# Fitting a helical minibinder to the methionine patch of HPr

This site on HPr, a bacterial phosphocarrier protein, posed a mixed chemical problem. Three flexible methionines and an isoleucine formed a greasy patch beside a histidine and an arginine, so a binder had to cover a nonpolar surface while accommodating its polar neighbours. All structures and changes in binding described here were computed, and none was measured.

Target sequence: MKHEQTFTIINRLGLHARAAAKFVTTASQFNADIHVSRDSRQVNGKSIMGVMMLAAAKGTEIEVTAEGDDAESALQAIGELIANFFGEGQ

Starting minibinder, 79 residues: SEEEEDEEQIKKLKQFLEYTKKIKKKIKKSKGDKAILRNLKEDFEIAVKVLRKELKDHHKKFGDEKAKELLEELDEAIN

Predicted starting complex, target first:
Amino acid sequence: MKHEQTFTIINRLGLHARAAAKFVTTASQFNADIHVSRDSRQVNGKSIMGVMMLAAAKGTEIEVTAEGDDAESALQAIGELIANFFGEGQ
Amino acid sequence: SEEEEDEEQIKKLKQFLEYTKKIKKKIKKSKGDKAILRNLKEDFEIAVKVLRKELKDHHKKFGDEKAKELLEELDEAIN
Repeated sequence: MKHEQTFTIINRLGLHARAAAKFVTTASQFNADIHVSRDSRQVNGKSIMGVMMLAAAKGTEIEVTAEGDDAESALQAIGELIANFFGEGQ
Repeated sequence: SEEEEDEEQIKKLKQFLEYTKKIKKKIKKSKGDKAILRNLKEDFEIAVKVLRKELKDHHKKFGDEKAKELLEELDEAIN
């Protein structure tokens, strides 16, 4: 099944290297194919290099597409990670 | 094809090398804010570790000199 959701980056440092690593770790827990888009630039959501190079700052919207049996669970987990400021407190 | 996959991956690795160099440049220009500097240094360490692993994996998979050349460039950029 294919699911897509838009998230806004809300942590102070944005999708910097540590946040990107957490994103990839979370996404990699799922079997679904995960892709992340910003301004028409799409990367593999399980690729640390790809996610880091998105360089999505605070306030940036990203589109996350998940396709597979656990796609909905993957998007929920990613949404919770983002909502929790990638564990950075702010 | 294997050759197309190799060339596409090398392009991505070159782009990430430039991204890594930009972090180091920000560290050199950073003044006064210890928290910002610490975060940049940690980001740089992560980027270098990731890039080195990806370059070694690429060389192992394709056996070409392109990844080795990029590893040398990375080592030079760290200094």

In the starting model, the binder's first helix lay against target Met49, Met52 and Met53. Its second helix ran from target Leu13, His16, Ala17 and Arg18 across to Ile48 and Met49. Each variant was built from, and compared with, the best design so far, called the parent sequence.

## The methionine patch

The first variant was Phe16→Val + Val50→Phe. Binder Phe16 had touched all three target methionines, and binder Val50 had rested on target Ile48. With this pair, the binder ended up with far worse predicted binding. No reliable bound arrangement emerged, so there were no new contacts to inspect. Lost ring packing, crowding at position 50, or both could have been responsible.

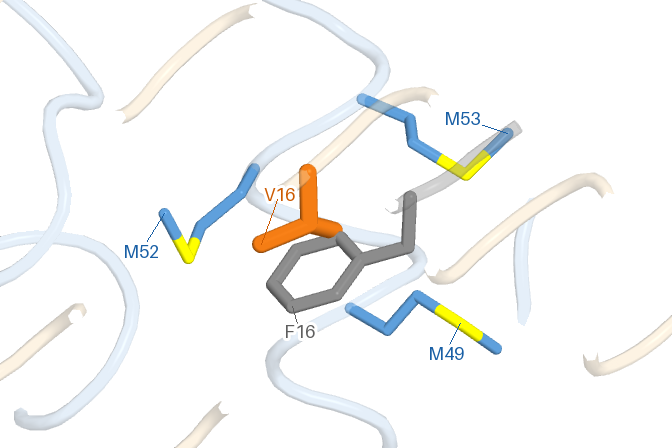
Phe16→Val beside target Met49, Met52 and Met53, with the old side chain in gray, the new one in orange and the target's residues in blue. Each close-up shows one of several predicted models, with close polar atoms joined by dashes; some don't hold up in repeat predictions, and the text doesn't count them.

Leu13→Ala shortened a side chain on the binder's first helix that had leaned on target Met49. In summary, the prediction was an improvement, and this variant became the parent sequence. Ala13 made no consistent target contact, while binder Val50 picked up Met49 and binder Gln15 eased away from target Met53. The smaller residue may have let the helices settle differently around Met49.

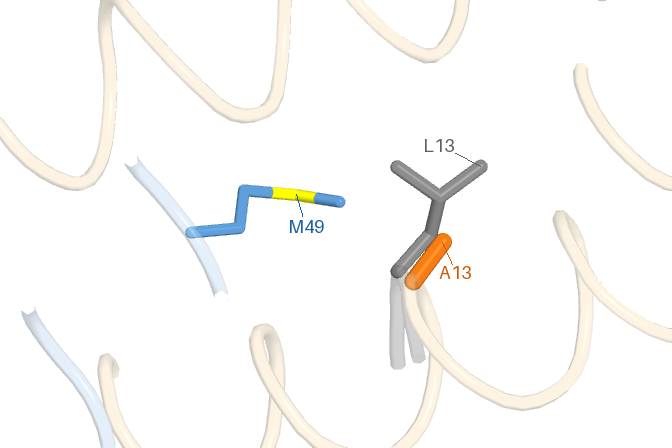
Leu13→Ala on the binder, shown with target Met49.

## Backbone contacts and nearby packing

Asp43→Gln changed a second-helix residue that, in the new parent sequence, sat against target Ala17 and hydrogen-bonded to its backbone. Once it was introduced, the modelled interaction weakened. Gln43 touched target His16 and Ala17 but lacked the hydrogen bond. A short carboxylate accepts bonds from backbone NH groups well, and the longer, neutral amide probably fitted that spot less neatly.

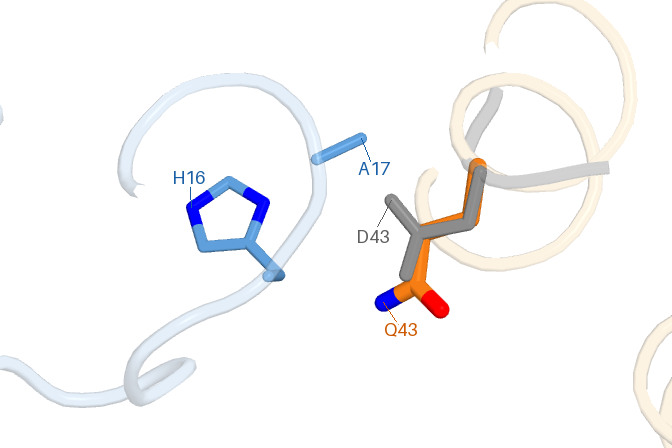
Asp43→Gln next to target His16 and Ala17.

The binder was next altered by Tyr19→Arg + Glu54→Gln. Its Tyr19 had covered target Met52 and Met53 and hydrogen-bonded to the Met52 backbone, while its Glu54 had touched target Met49. The predicted grip was greatly loosened. Arg19 kept the hydrogen bond and Met53 but traded packing against Met52 for target Ala55, and Gln54 still met Met49. Losing the ring was a plausible cause, although this variant could not separate the two replacements.

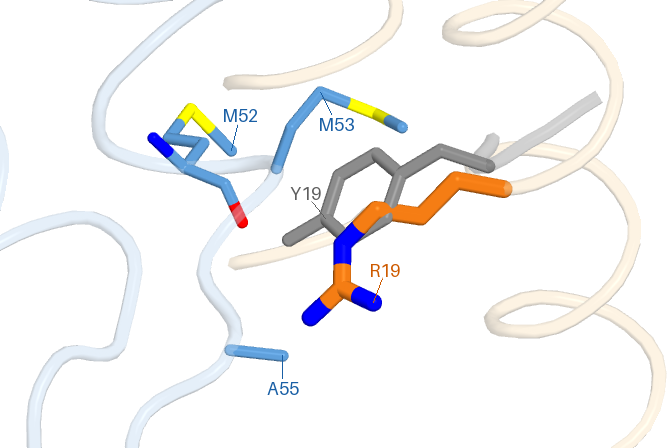
Tyr19→Arg with target Met52, Met53 and Ala55.

Tyr19→Ile put a branched aliphatic group in place of that same ring over Met52 and Met53. The binder ended up binding far worse in the prediction. Ile19 only grazed Met53, and contacts shifted elsewhere: binder Asp43, for example, exchanged its bond to target Ala17 for one to His16, and binder Ile46 left Met52 for target Arg18. Hydrophobicity was apparently insufficient without a ring's reach and broad face.

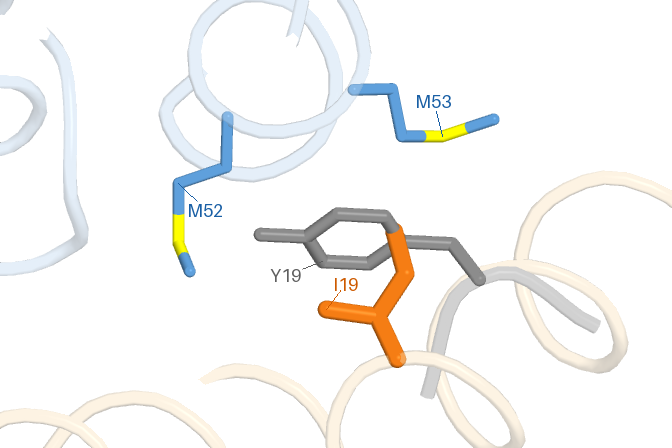
Tyr19→Ile beside target Met52 and Met53.

Val50→Thr swapped a methyl for a hydroxyl where the binder met target Ile48 and Met49. The computed result was a setback. Thr50 made only glancing contact with either, binder Tyr19 lost its backbone hydrogen bond, and binder Asp43 gained a bond to target His16. Since threonine and valine are nearly the same shape, the likely cost was placing a polar group against a greasy surface.

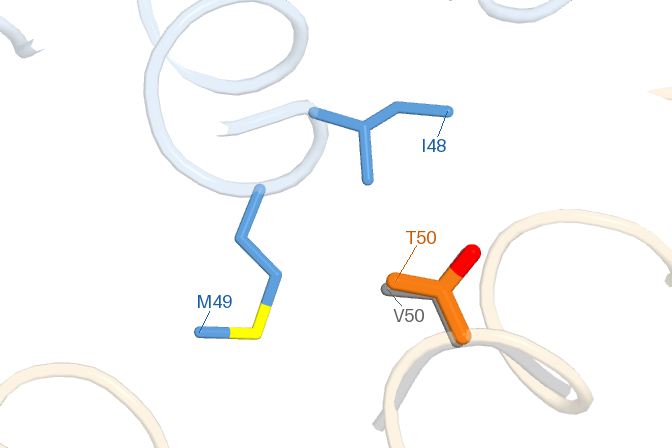
Val50→Thr with target Ile48 and Met49.

Asp43→Phe put an aromatic ring in place of the carboxylate bonded to target Ala17. With it introduced, the predicted interaction weakened sharply. Phe43 reached target His16, Ala17 and Met52 but could not form the backbone bond, and binder Tyr19 lost both its packing and its hydrogen bond with Met52. The ring seemed to gain its contacts at the expense of existing ones.

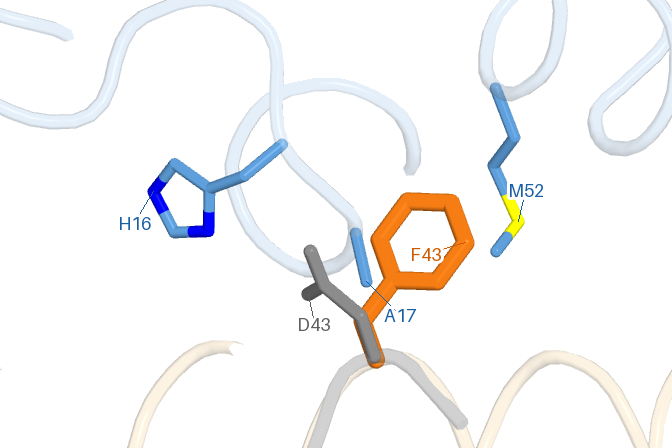
Asp43→Phe among target His16, Ala17 and Met52.

## The hydrophobic centre and its rim

The binder was then altered by Val50→Phe alone, at the contact with target Ile48 and Met49. Its modelled grip became much looser. Phe50 retained Ile48 but lost Met49, which suggested that the ring was too bulky to sit where valine had. Together with the threonine result, this pointed to a preference for a small, nonpolar side chain.

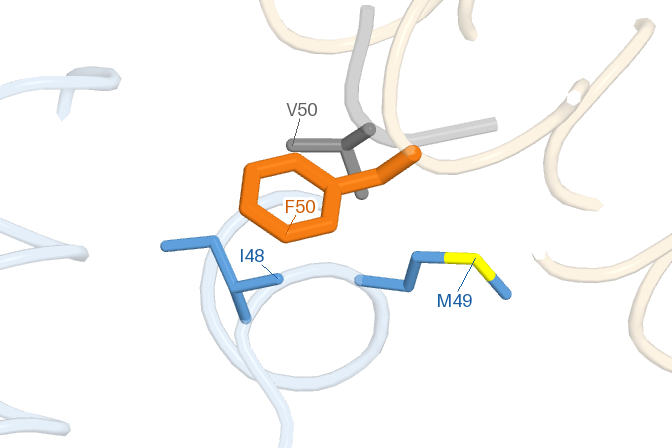
Val50→Phe beside target Ile48 and Met49.

Phe16→Leu kept a hydrophobic residue at the binder position spanning target Met49, Met52 and Met53. Predicted binding ended up far worse, and the binder could not be placed on the target with confidence. Methionine side chains pack favorably against aromatic faces, so leucine may have lacked both the area and the chemistry to gather all three.

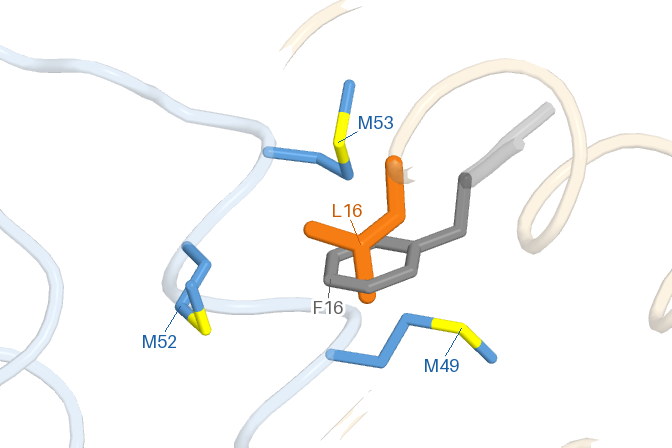
Phe16→Leu with target Met49, Met52 and Met53.

Gln15→Trp enlarged a first-helix residue that had only brushed target Met53. The prediction amounted to a large setback. Trp15 lay against target Arg41 and Met53, but binder Tyr19 lost its own contact with Met53. The indole may have competed for a methionine that was already well covered.

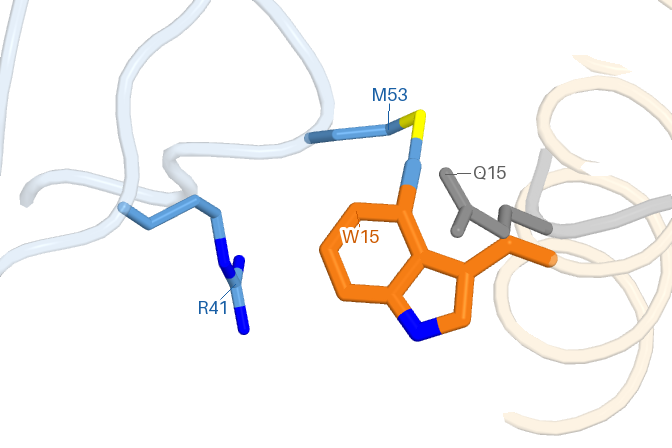
Gln15→Trp near target Arg41 and Met53.

Phe16→Ile + Val50→Phe changed both the binder's ring over the three methionines and its valine against target Ile48 and Met49. Once the pair was introduced, the computed interaction weakened greatly, leaving no dependable model of the complex. Val50→Phe had already been very costly alone, so the isoleucine's share could not be judged.

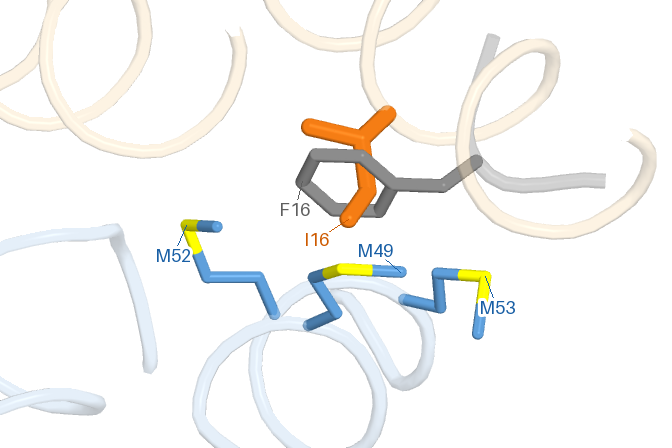
Phe16→Ile beside target Met49, Met52 and Met53.

The binder's second helix was altered by Ala47→Trp, where the alanine had made only faint contact with target Met52. The expected grip was loosened severely, and no trustworthy bound structure was obtained. The gap beside the alanine was probably far too small for an indole, though there were no contacts to confirm this.

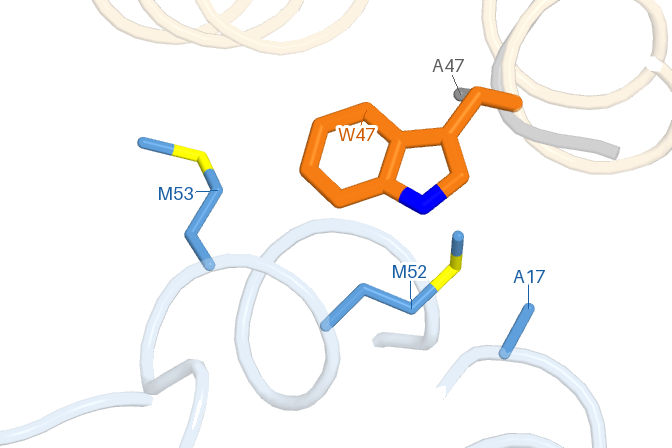
Ala47→Trp with target Ala17, Met52 and Met53.

## The periphery and the arginine flanks

Asp33→Lys + Leu55→Ile changed a loop residue and a second-helix residue of the binder, neither in regular contact with the target. This variant ended up with far worse predicted binding. Neither new residue engaged the target either, so the contacts did not explain the result. An effect on the binder's own fold or overall charge was possible.

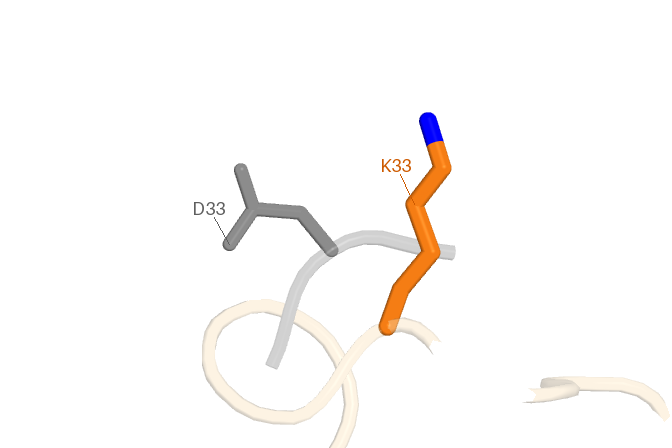
Asp33→Lys, with the old binder laid onto the new pose and no target residue close enough to be drawn.

Tyr19→Arg was then tried alone, again replacing the binder's ring over target Met52 and Met53. The computed outcome was a major setback. Arg19 touched target Met53 and Ala55 and bonded to the Met53 backbone, but it left Met52 and sat close to target Arg41. Binder Asn39 also lost a hydrogen bond to target His16. Charge repulsion may have contributed, but lost Met52 packing was the feature shared with both earlier variants at this position.

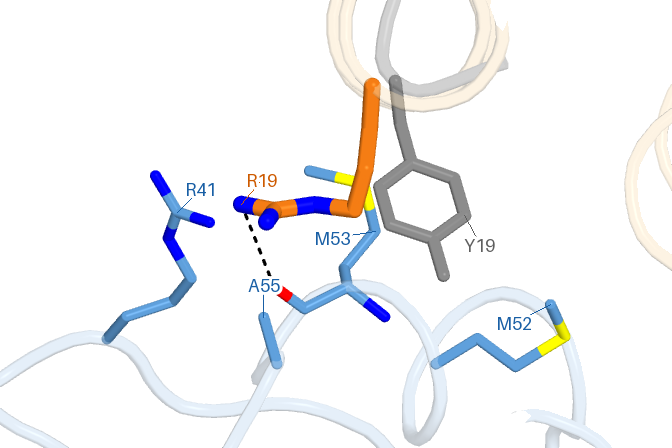
Tyr19→Arg among target Arg41, Met52, Met53 and Ala55.

Tyr19→Phe + Glu42→Asp removed the hydroxyl from the binder's ring on Met52 and Met53 and shortened a binder acid that had scarcely reached target Arg18. Once both were introduced, the predicted interaction strengthened, and this variant became the parent sequence. Phe19 kept both methionines without the backbone hydrogen bond, and Asp42 formed a salt bridge with Arg18. Binder Ile46 also gained Arg18, while binder Val50 lost target Met49. Retained ring packing and a better placed charge could explain the gain, but neither replacement was tested alone.

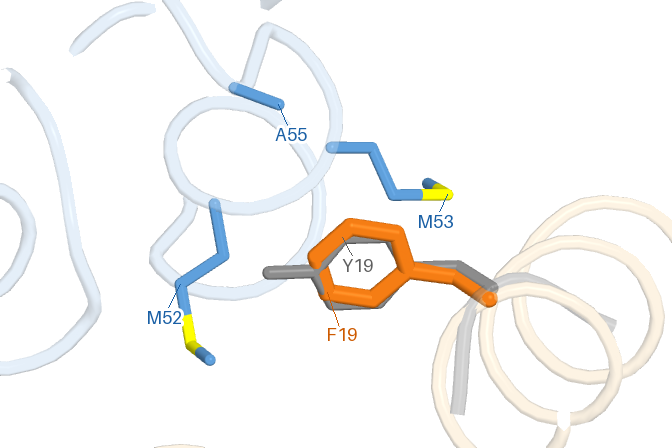
Tyr19→Phe with target Met52, Met53 and Ala55.

This parent sequence was altered by Asp43→Glu, lengthening the acid that bonded to the target's Ala17 backbone. Its modelled grip was thereby loosened. Glu43 still touched Ala17 but lost the hydrogen bond. Because the charge was unchanged, the extra methylene probably carried the carboxylate out of position.

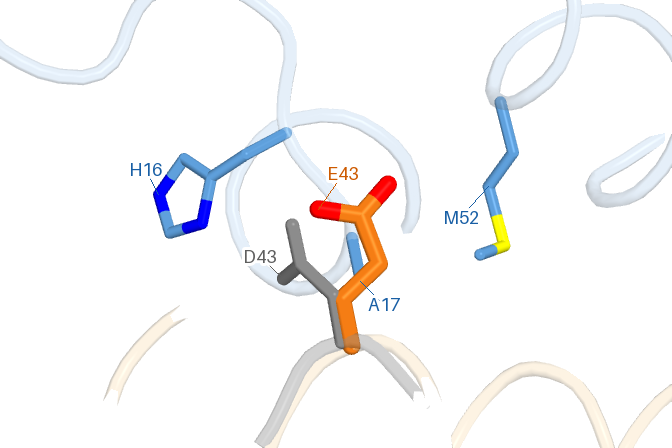
Asp43→Glu near target His16, Ala17 and Met52.

## The interface as a whole

The best design carried Leu13→Ala + Tyr19→Phe + Glu42→Asp. It was predicted to bind far better than the starting design, with a confidently modelled interface.

Final sequence: SEEEEDEEQIKKAKQFLEFTKKIKKKIKKSKGDKAILRNLKDDFEIAVKVLRKELKDHHKKFGDEKAKELLEELDEAIN

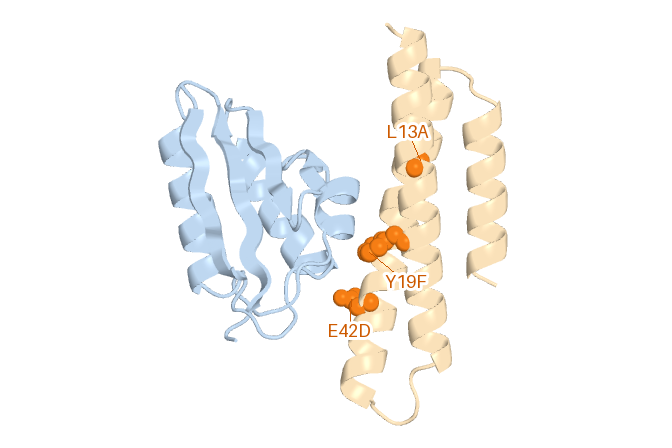
The whole final complex, with the target in pale blue, the binder in pale orange and the side chains that differ from the start as orange spheres.

On the binder's first helix, the predictions favored aromatic rings over the target's methionines: Phe16 across Met49, Met52 and Met53, and phenylalanine or tyrosine at position 19 on the latter two. Alanine was preferred to leucine at binder position 13.

On the second helix, they favored aspartate at position 43 for the target's Ala17 backbone and a small, nonpolar valine at position 50 against target Ile48. The best design also paired binder Asp42 with target Arg18, while binder Ile46, which was never varied, bridged target Ala17, Arg18 and Met52.

The predictions argued against giving up either ring, adding bulky aromatics at binder positions 15, 43, 47 or 50, lengthening Asp43, or making position 50 polar. Even binder residues away from the target could not be assumed free to change.